# Tuning a nanobody against a Lactococcus winged helix-turn-helix protein

The target was a winged helix-turn-helix domain-containing protein from Lactococcus, possibly just one domain of it. The site lay mainly on its strands.

Target sequence: MIQRLKYSMIWIRNEVLMMGKISQSDRILQFIKEKGSITRLQAANEVGAFELSARIVELEREGYTFIKEPIKVKNRYGDTVRVMQYSLFGE

Starting nanobody: QVQLQESGGGLVQAGGSLRLSCAASEHTSNLISAGWFRQAPGKEREFVAAIKVDNGNTYYADSVKGRFTISRDNAKRTQYLQMSSLKPEDTAVYYCAALLRLSSTSGFDTRNYWGQGTQVTVSS

Backbone model:
């Protein structure tokens, strides 16, 4: 319950920042330029974007082309989990 | 305006090979990367392969690594996809793509151009 309220407050803050939608998309693009790719967890933790797939759709509408690949990563418990990785065509 | 035209698609038996070509209608000095994507019925278009013009580095989707080879002849403005060990799951419309820098030094001031697509059908 308390963790959900904390995430709800983070979501509300990000919605206020979504009035500056171009700057959040710019942060995602910059992250990809610097790191090569982005996942949903990275977007939430490093960029403050909790709706990465929606931002990717918006960027695609602006003319960006993404490479979307499932990848396997190890979590802190050693489990292999699958996550979607986004990178830019041409990077 | 750049136009891209794919050729070389068709029907092939599993285990067979095809070579796709994609020719551009005009020379562009601003080409950053050339690539191939594919789309099977009812699925999203997915990345297949890319080559960066400046260094020749190539990139492949995991599903095609070791079987497909991308190359480019800059003088002919043509990119190629050599497909080998074809499987029925490679059946799709294949689209070539070209990423051009428009007018800025920013990496986000670019435009992707698409071909019309060529059908590849792998039967078994």
């Amino acid at each position: 319950m308390i963790q959900r309220l904390k995430y709800s407050m983070i979501w509300i803050r990000n919605e206020v920042l979504m009035m500056g939608k171009i700057s959040q998309s710019d942060r995602i693009l910059q992250f990809i330029k610097e790191k090569g790719s982005i996942t949903r967890l990275q977007a939430a933790n490093e960029v403050g974007a909790f709706e990465l797939s929606a931002r990717i759709v918006e960027l695609e509408r602006e003319g960006y082309t993404f490479i979307k690949e499932p990848i396997k990563v190890k979590n802190r418990y050693g489990d292999t989990v699958r996550v979607m990785q986004y990178s830019l065509f041409g990077e | 305006q750049v136009q891209l035209q794919e050729s070389g698609g068709g029907l092939v038996q599993a285990g067979g090979s095809l070579r796709l070509s994609c020719a551009a209608s005009e020379h562009t000095s601003n080409l950053i990367s050339a690539g191939w994507f594919r789309q099977a019925p009812g699925k999203e278009r997915e990345f297949v392969a890319a080559i960066k013009v400046d260094n020749g580095n190539t990139y492949y989707a995991d599903s095609v690594k070791g079987r497909f080879t991308i190359s480019r002849d800059n003088a002919k403005r043509t990119q190629y996809l050599q497909m080998s060990s074809l499987k029925p799951e490679d059946t799709a419309v294949y689209y070539c793509a070209a990423l051009l820098r428009l007018s800025s030094t920013s990496g986000f001031d670019t435009r992707n151009y698409w071909g019309q697509g060529t059908q590849v059908t792998v039967s078994s």

Numbering runs sequentially along each chain, without an antibody scheme. All structures and binding effects were computed, not measured. Initially, the binder's framework and CDR loops surrounded target Phe89, with further contacts to target Thr65 and Ile67.

## Variant 1

Lysine went in place of Gly35, aspartate in place of Gly107 and tyrosine in place of Phe108. The glycines had grazed target Phe89 and Glu91, respectively, while Phe108 lay against target Leu29, Lys33 and Tyr64. Modeling suggested much looser binding. No reliable pose emerged, so the starting nanobody remained the working design.

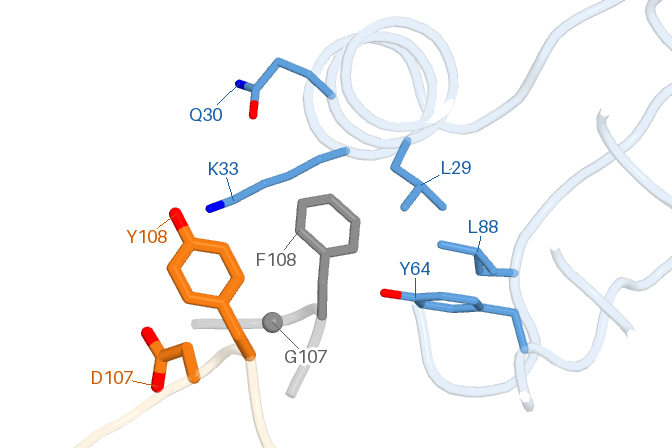
Tyr108 and Asp107 near target Leu29, Lys33 and Tyr64, with old side chains gray, new ones orange and target residues blue. Here and below, any dashes link polar atoms that lie close in one sampled model; only those that persist from model to model count as bonds in the text.

## Variant 2

This put arginine in place of Asn57, lysine in place of Phe108 and serine in place of Thr110. Only Phe108 had held steady contacts. The binder was predicted to bind more strongly and became the working design. Lys108 merely brushed target Tyr64, Ser110 brushed target Glu91, and Arg57 found no steady partner. These contacts didn't explain the gain, but the aromatic ring at 108 seemed dispensable.

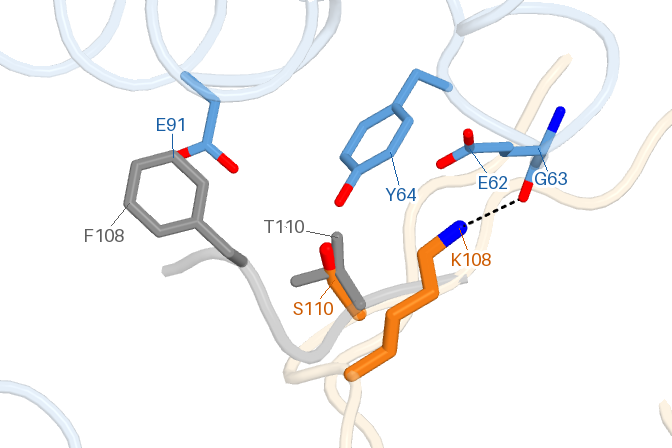
Lys108 and Ser110 near target Tyr64 and Glu91.

## Variant 3

Next came glutamine in place of Ser33, threonine in place of Ser110 and histidine in place of Asn112. Ser33 had hydrogen-bonded to target Gly90's backbone, Ser110 had skimmed target Glu91, and Asn112 had bonded to target Thr65 and touched Phe89. The set was computed to be strongly detrimental. No dependable pose formed, perhaps because both hydrogen bonds were disturbed.

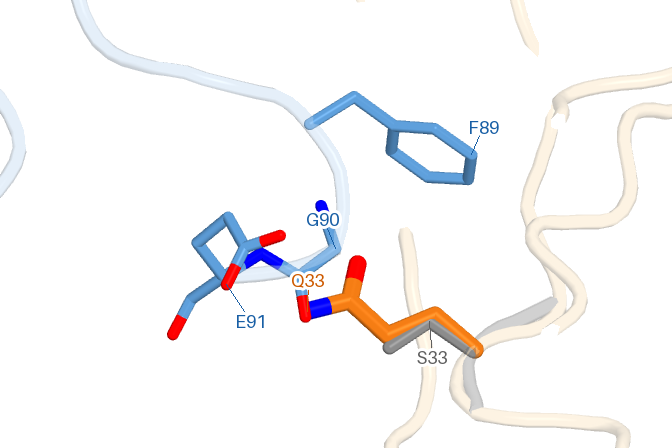
Gln33 near target Phe89, Gly90 and Glu91.

## Variant 4

Asparagine went in place of Leu99, which had rested on target Phe89 and Gly90, and serine in place of Thr105, which had no steady partner. The pair was expected to make binding tighter and was kept. Asn99 retained both contacts as the pose shifted. Binder Ser33 switched its hydrogen bond to target Phe89's backbone, binder Phe47 reached target Lys68, and binder Asp62 left target Glu69. Separating those negative charges may have helped.

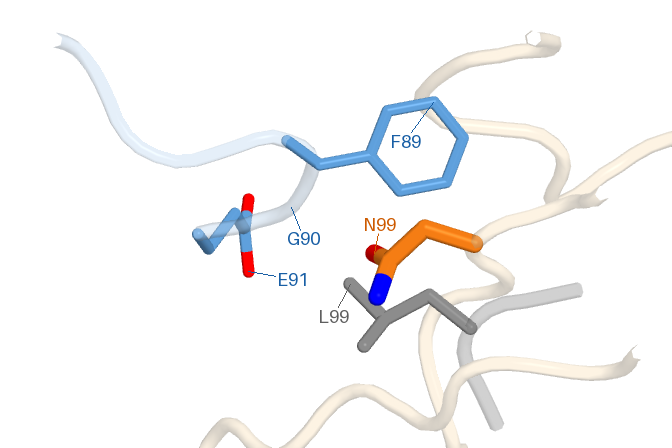
Asn99 beside target Phe89, Gly90 and Glu91.

## Variant 5

This tried valine in place of Ile32, tyrosine in place of Ala50 and threonine in place of Arg57. Ile32 had touched target Glu91, Ala50 target Ile67 and Phe89, and Arg57, faintly, target Glu69 and Gln85. The result was likely a looser binder. Tyr50 kept alanine's partners, but the pose moved, returning binder Asp62 toward target Glu69, a plausible source of repulsion.

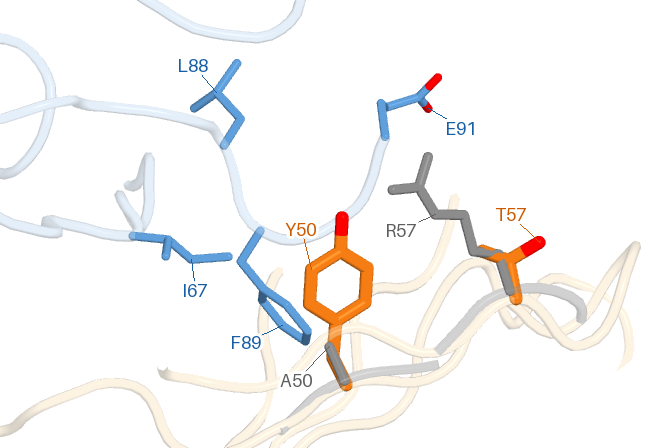
Tyr50 and Thr57 with target Ile67 and Phe89.

## Variant 6

Lysine went in place of Tyr59, leucine in place of Ala98 and serine in place of Arg101. Tyr59 had covered target Ile67 and Glu69, Ala98 had grazed target Phe89, and Arg101 had paired with target Glu91. The predicted effect was reduced binding. Lys59 formed a salt bridge with target Glu69, apparently too little to offset losing the Glu91 bridge and bringing binder Asp62 near Glu69.

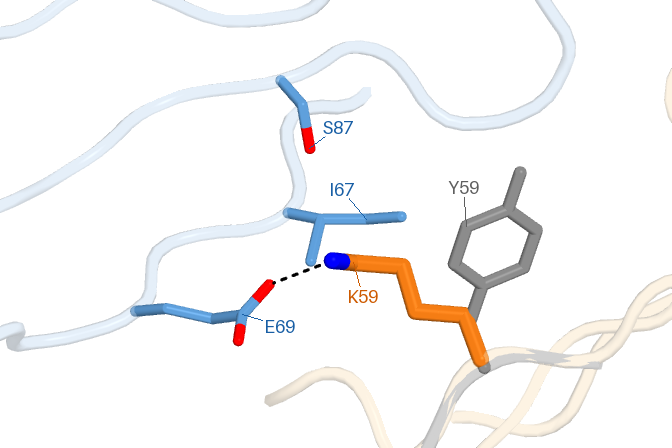
Lys59 beside target Ile67 and Glu69.

## Variant 7

This put methionine in place of Ser33, tryptophan in place of Lys52 and leucine in place of Ala97. Ser33 and Ala97 had contacted target Phe89, and Lys52 had hydrogen-bonded to the target backbone from Leu88 to Gly90. The modeled complex suggested far looser binding. Met33 and Leu97 still met Phe89, but Trp52 had no steady partner. Lost backbone bonds and reduced packing on target Ile67 probably contributed.

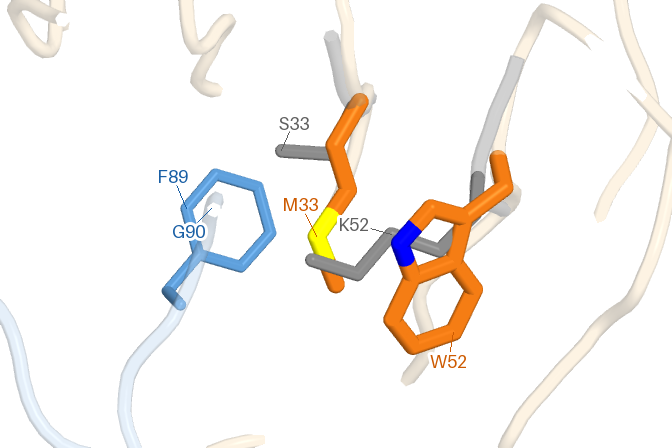
Met33 and Trp52 with target Phe89 and Gly90.

## Variant 8

Valine went in place of Ala50, serine in place of Ala97 and leucine in place of Ala98. All three alanines had bordered target Phe89, with Ala50 also touching Ile67. This binder was predicted to bind much less strongly. It had no trustworthy pose; added bulk or polarity may have spoiled the hydrophobic seat for Phe89.

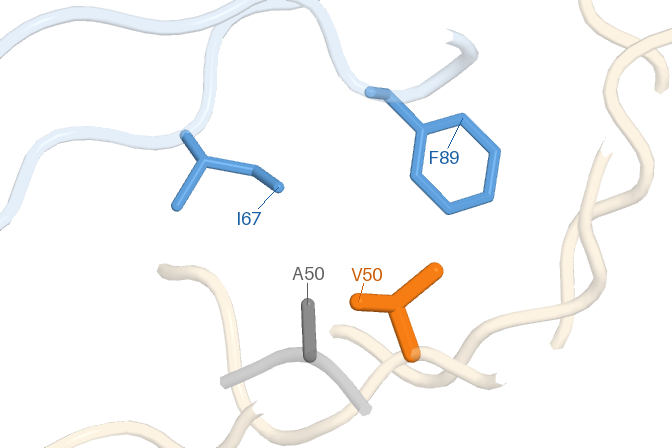
Val50 beside target Ile67 and Phe89.

## Variant 9

Threonine went in place of Tyr59, and tyrosine in place of both Ser110 and Asn112. The old residues had met target Ile67 and Glu69, Glu91 (lightly), and Thr65, respectively. The combination was modeled as highly detrimental. Both new tyrosines gained packing and hydrogen bonds, but Thr59 lost contact and the shifted pose put binder Asp62 near target Glu69. The extra contacts apparently couldn't compensate.

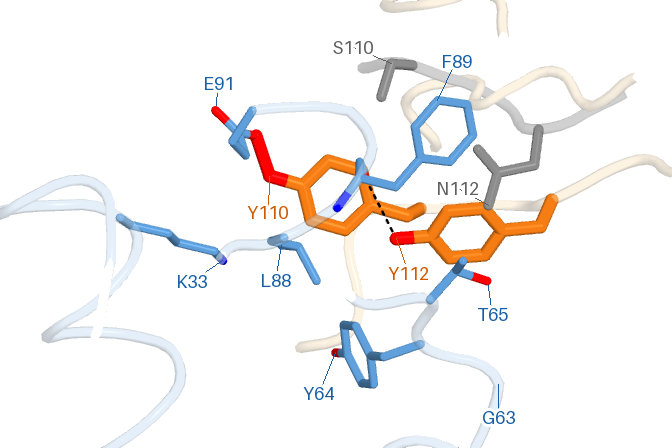
Tyr110 and Tyr112 among target Tyr64, Thr65, Phe89 and Glu91.

## Variant 10

Glycine went in place of both Ala34 and Tyr59, and histidine in place of Asn99. Ala34 had brushed target Phe89, Tyr59 had covered target Ile67 and Glu69, and Asn99 had touched target Phe89 and Gly90. Binding was expected to be far weaker. No convincing pose remained, possibly because the glycines removed packing and added flexibility.

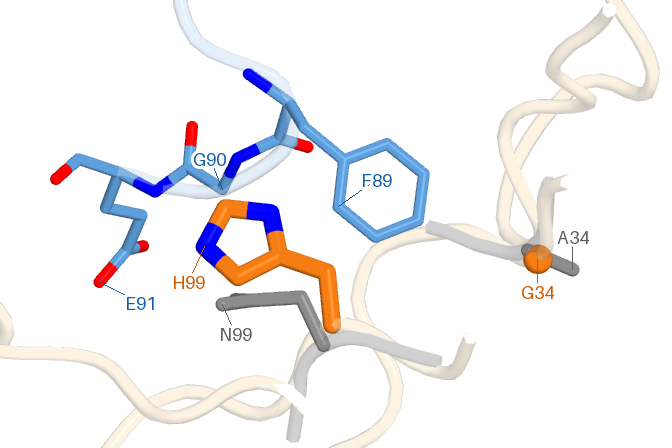
His99 and Gly34 near target Phe89 and Gly90.

## Variant 11

This tried aspartate in place of Ser33, bonded to target Phe89's backbone, and asparagine in place of Arg57, at the fringe of target Glu69 and Gln85. It was likely a much looser binder. Asp33 bonded to target Gly90 instead, Asn57 lost contact, and binder Lys52 lost two backbone bonds. Adding negative charge and removing positive charge probably suited this acidic neighborhood poorly.

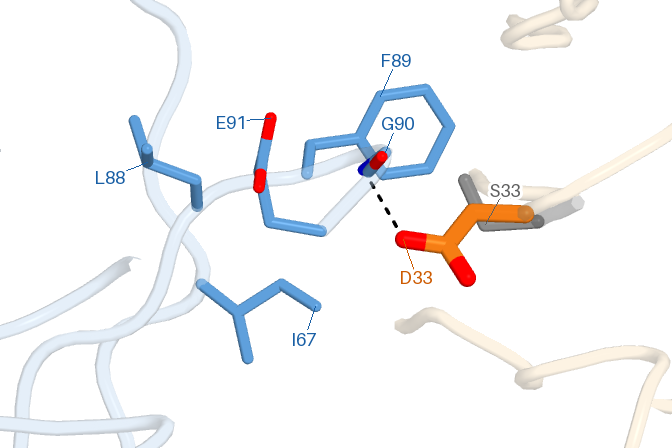
Asp33 near target Phe89, Gly90 and Glu91.

## Variant 12

Asparagine went in place of Ser110, which had skimmed target Glu91, and leucine in place of Asn112, which had hydrogen-bonded to target Thr65. Predicted binding stayed about as it was, and the working design stood. Asn110 made no steady contact, while Leu112 settled against target Phe89 and Gly90. Hydrophobic packing may have balanced the lost polar contacts.

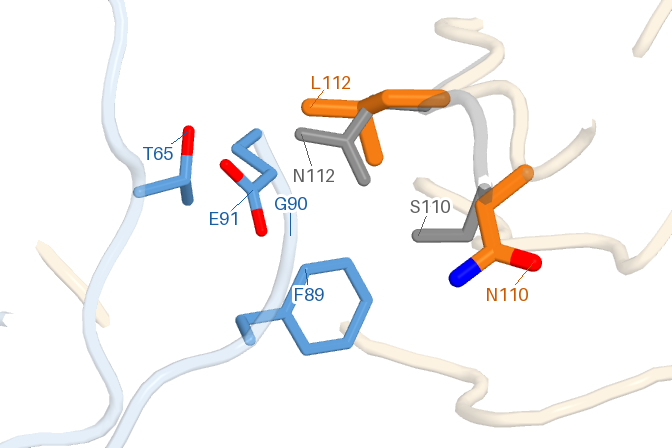
Leu112 and Asn110 with target Thr65, Phe89 and Glu91.

## Variant 13

This put valine in place of Ala34, isoleucine in place of Arg57 and methionine in place of Ala97. The alanines had adjoined target Phe89, and Arg57 had grazed target Glu69 and Gln85. Modeling pointed to sharply loosened binding. No reliable pose was found, consistent with crowding around Phe89.

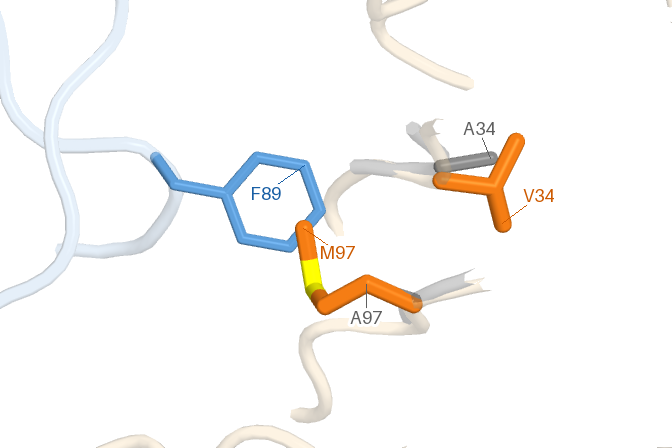
Met97 and Val34 around target Phe89.

## Variant 14

Asparagine went in place of Ile32, lysine in place of Arg57 and tryptophan in place of Tyr59. The originals had touched target Glu91, Glu69 and Gln85 (lightly), and Ile67 and Glu69, respectively. The binder was predicted to bind far less strongly. Trp59 kept tyrosine's partners, but the other two disengaged. Binder Ser33 and Lys52 each lost a bond to the target backbone, which may have mattered.

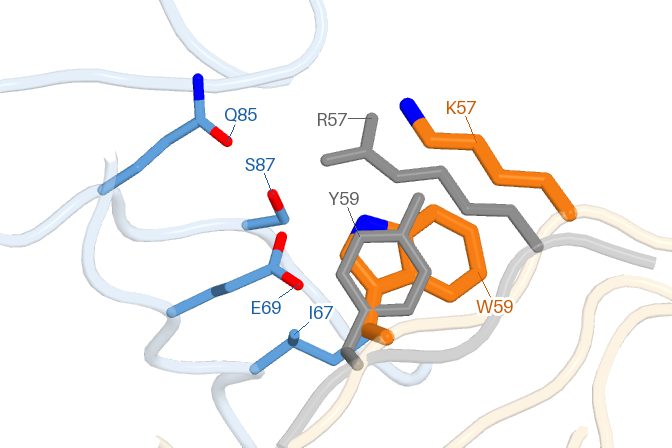
Trp59 and Lys57 with target Ile67, Glu69 and Gln85.

## Variant 15

Aspartate went in place of Asn55, leucine in place of Thr58 and serine in place of Asp109. Only Thr58 had reached the target, just brushing Glu69. The set was computed to be roughly neutral and wasn't kept. Contacts were unchanged, as expected for peripheral positions.

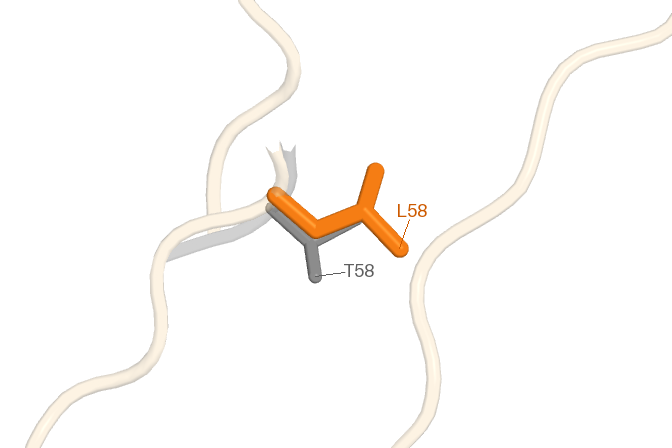
Leu58, with no target residue close enough to draw.

## Variant 16

This put tyrosine in place of Ser33, leucine in place of Thr58 and methionine in place of Asn112. Ser33 had bonded to target Phe89's backbone, Thr58 had grazed target Glu69, and Asn112 had bonded to target Thr65. Binding was expected to be tighter, and this became the working design.

Tyr33 spanned target Ile67 and Phe89, Met112 lay across target Thr65 and Phe89 through Glu91, and Leu58 stayed peripheral. Binder Asn99 gained a bond to Phe89's backbone, while binder Lys52 lost two backbone bonds. Broader hydrophobic packing plausibly outweighed the lost hydrogen bonds.

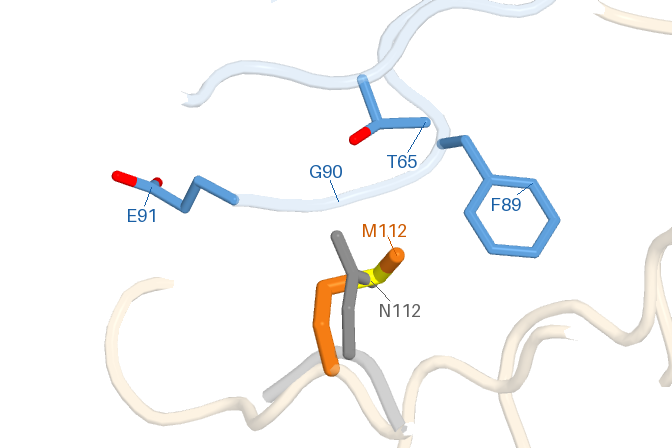
Met112 beside target Thr65, Phe89, Gly90 and Glu91.

## Variant 17

Arginine went in place of both Tyr33 and Asn99, and glutamine in place of Gly35. All had adjoined target Phe89, with Tyr33 also touching Ile67. The result was likely a far looser binder. No dependable pose formed, perhaps because long polar side chains crowded the hydrophobic ring.

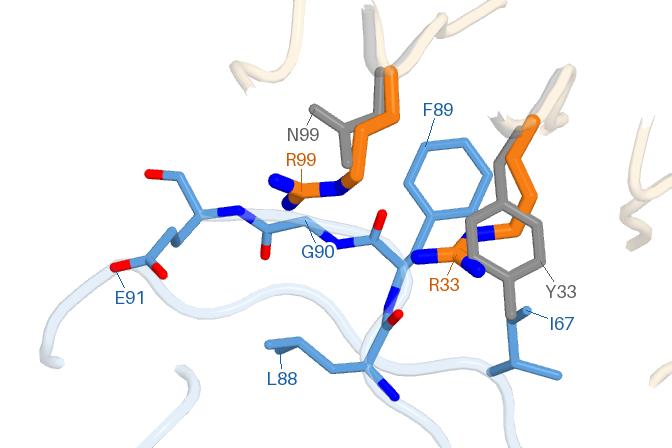
Arg33 and Arg99 near target Ile67, Phe89 and Glu91.

## Variant 18

This tried isoleucine in place of Tyr33, which had spanned target Ile67 and Phe89, and serine in place of Met112, which had covered target Thr65 and Phe89 through Glu91. The predicted effect was reduced binding. In a shifted pose, Ile33 lost Ile67, and Ser112 lost Thr65 and Phe89 while bonding to Glu91's backbone. The shorter side chains probably buried less surface.

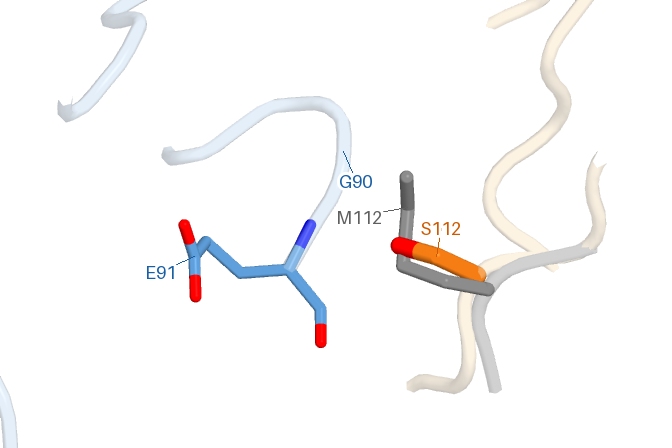
Ser112 beside target Gly90 and Glu91.

## Variant 19

Tyrosine went in place of Leu58, at the edge of target Glu69, and tryptophan in place of Met112, which had covered target Thr65 and Phe89 through Glu91. Modeling suggested much looser binding. No credible pose emerged; a rigid indole may not fit where flexible methionine did.

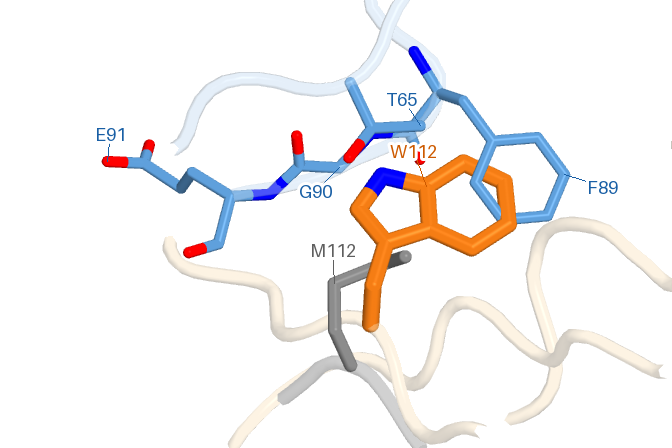
Trp112 near target Thr65, Phe89, Gly90 and Glu91.

## What the target wants from a binder

Variant 16 was the best overall, carrying forward the substitutions from variants 2 and 4. Its interface was confidently modeled, and its predicted binding was far better than the start's.

Final sequence: QVQLQESGGGLVQAGGSLRLSCAASEHTSNLIYAGWFRQAPGKEREFVAAIKVDNGRLYYADSVKGRFTISRDNAKRTQYLQMSSLKPEDTAVYYCAANLRLSSSSGKDSRMYWGQGTQVTVSS

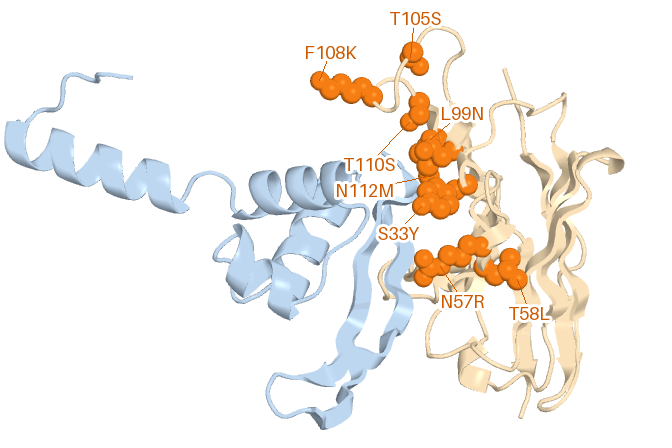
The whole final complex, target pale blue and binder pale orange, with side chains that differ from the start as orange spheres.

The predictions favored enclosing target Phe89 with binder Tyr33, Phe37 and flexible Met112, leaving room with small Ala50 and Ala97, and bonding its backbone through polar Asn99. Target Ile67 took aromatic packing from binder Tyr33, Phe47 and Tyr59, while binder Trp114 covered target Thr65. At the rim, binder Arg57 paired with target Glu69, and binder Asp62 with target Arg82.

They disfavored enlarging binder positions 34, 35, 50 or 97, charge at 33, rings at 112, replacing Tyr59, and poses bringing binder Asp62 near target Glu69. Because substitutions always came in groups, each of these preferences remains an inference.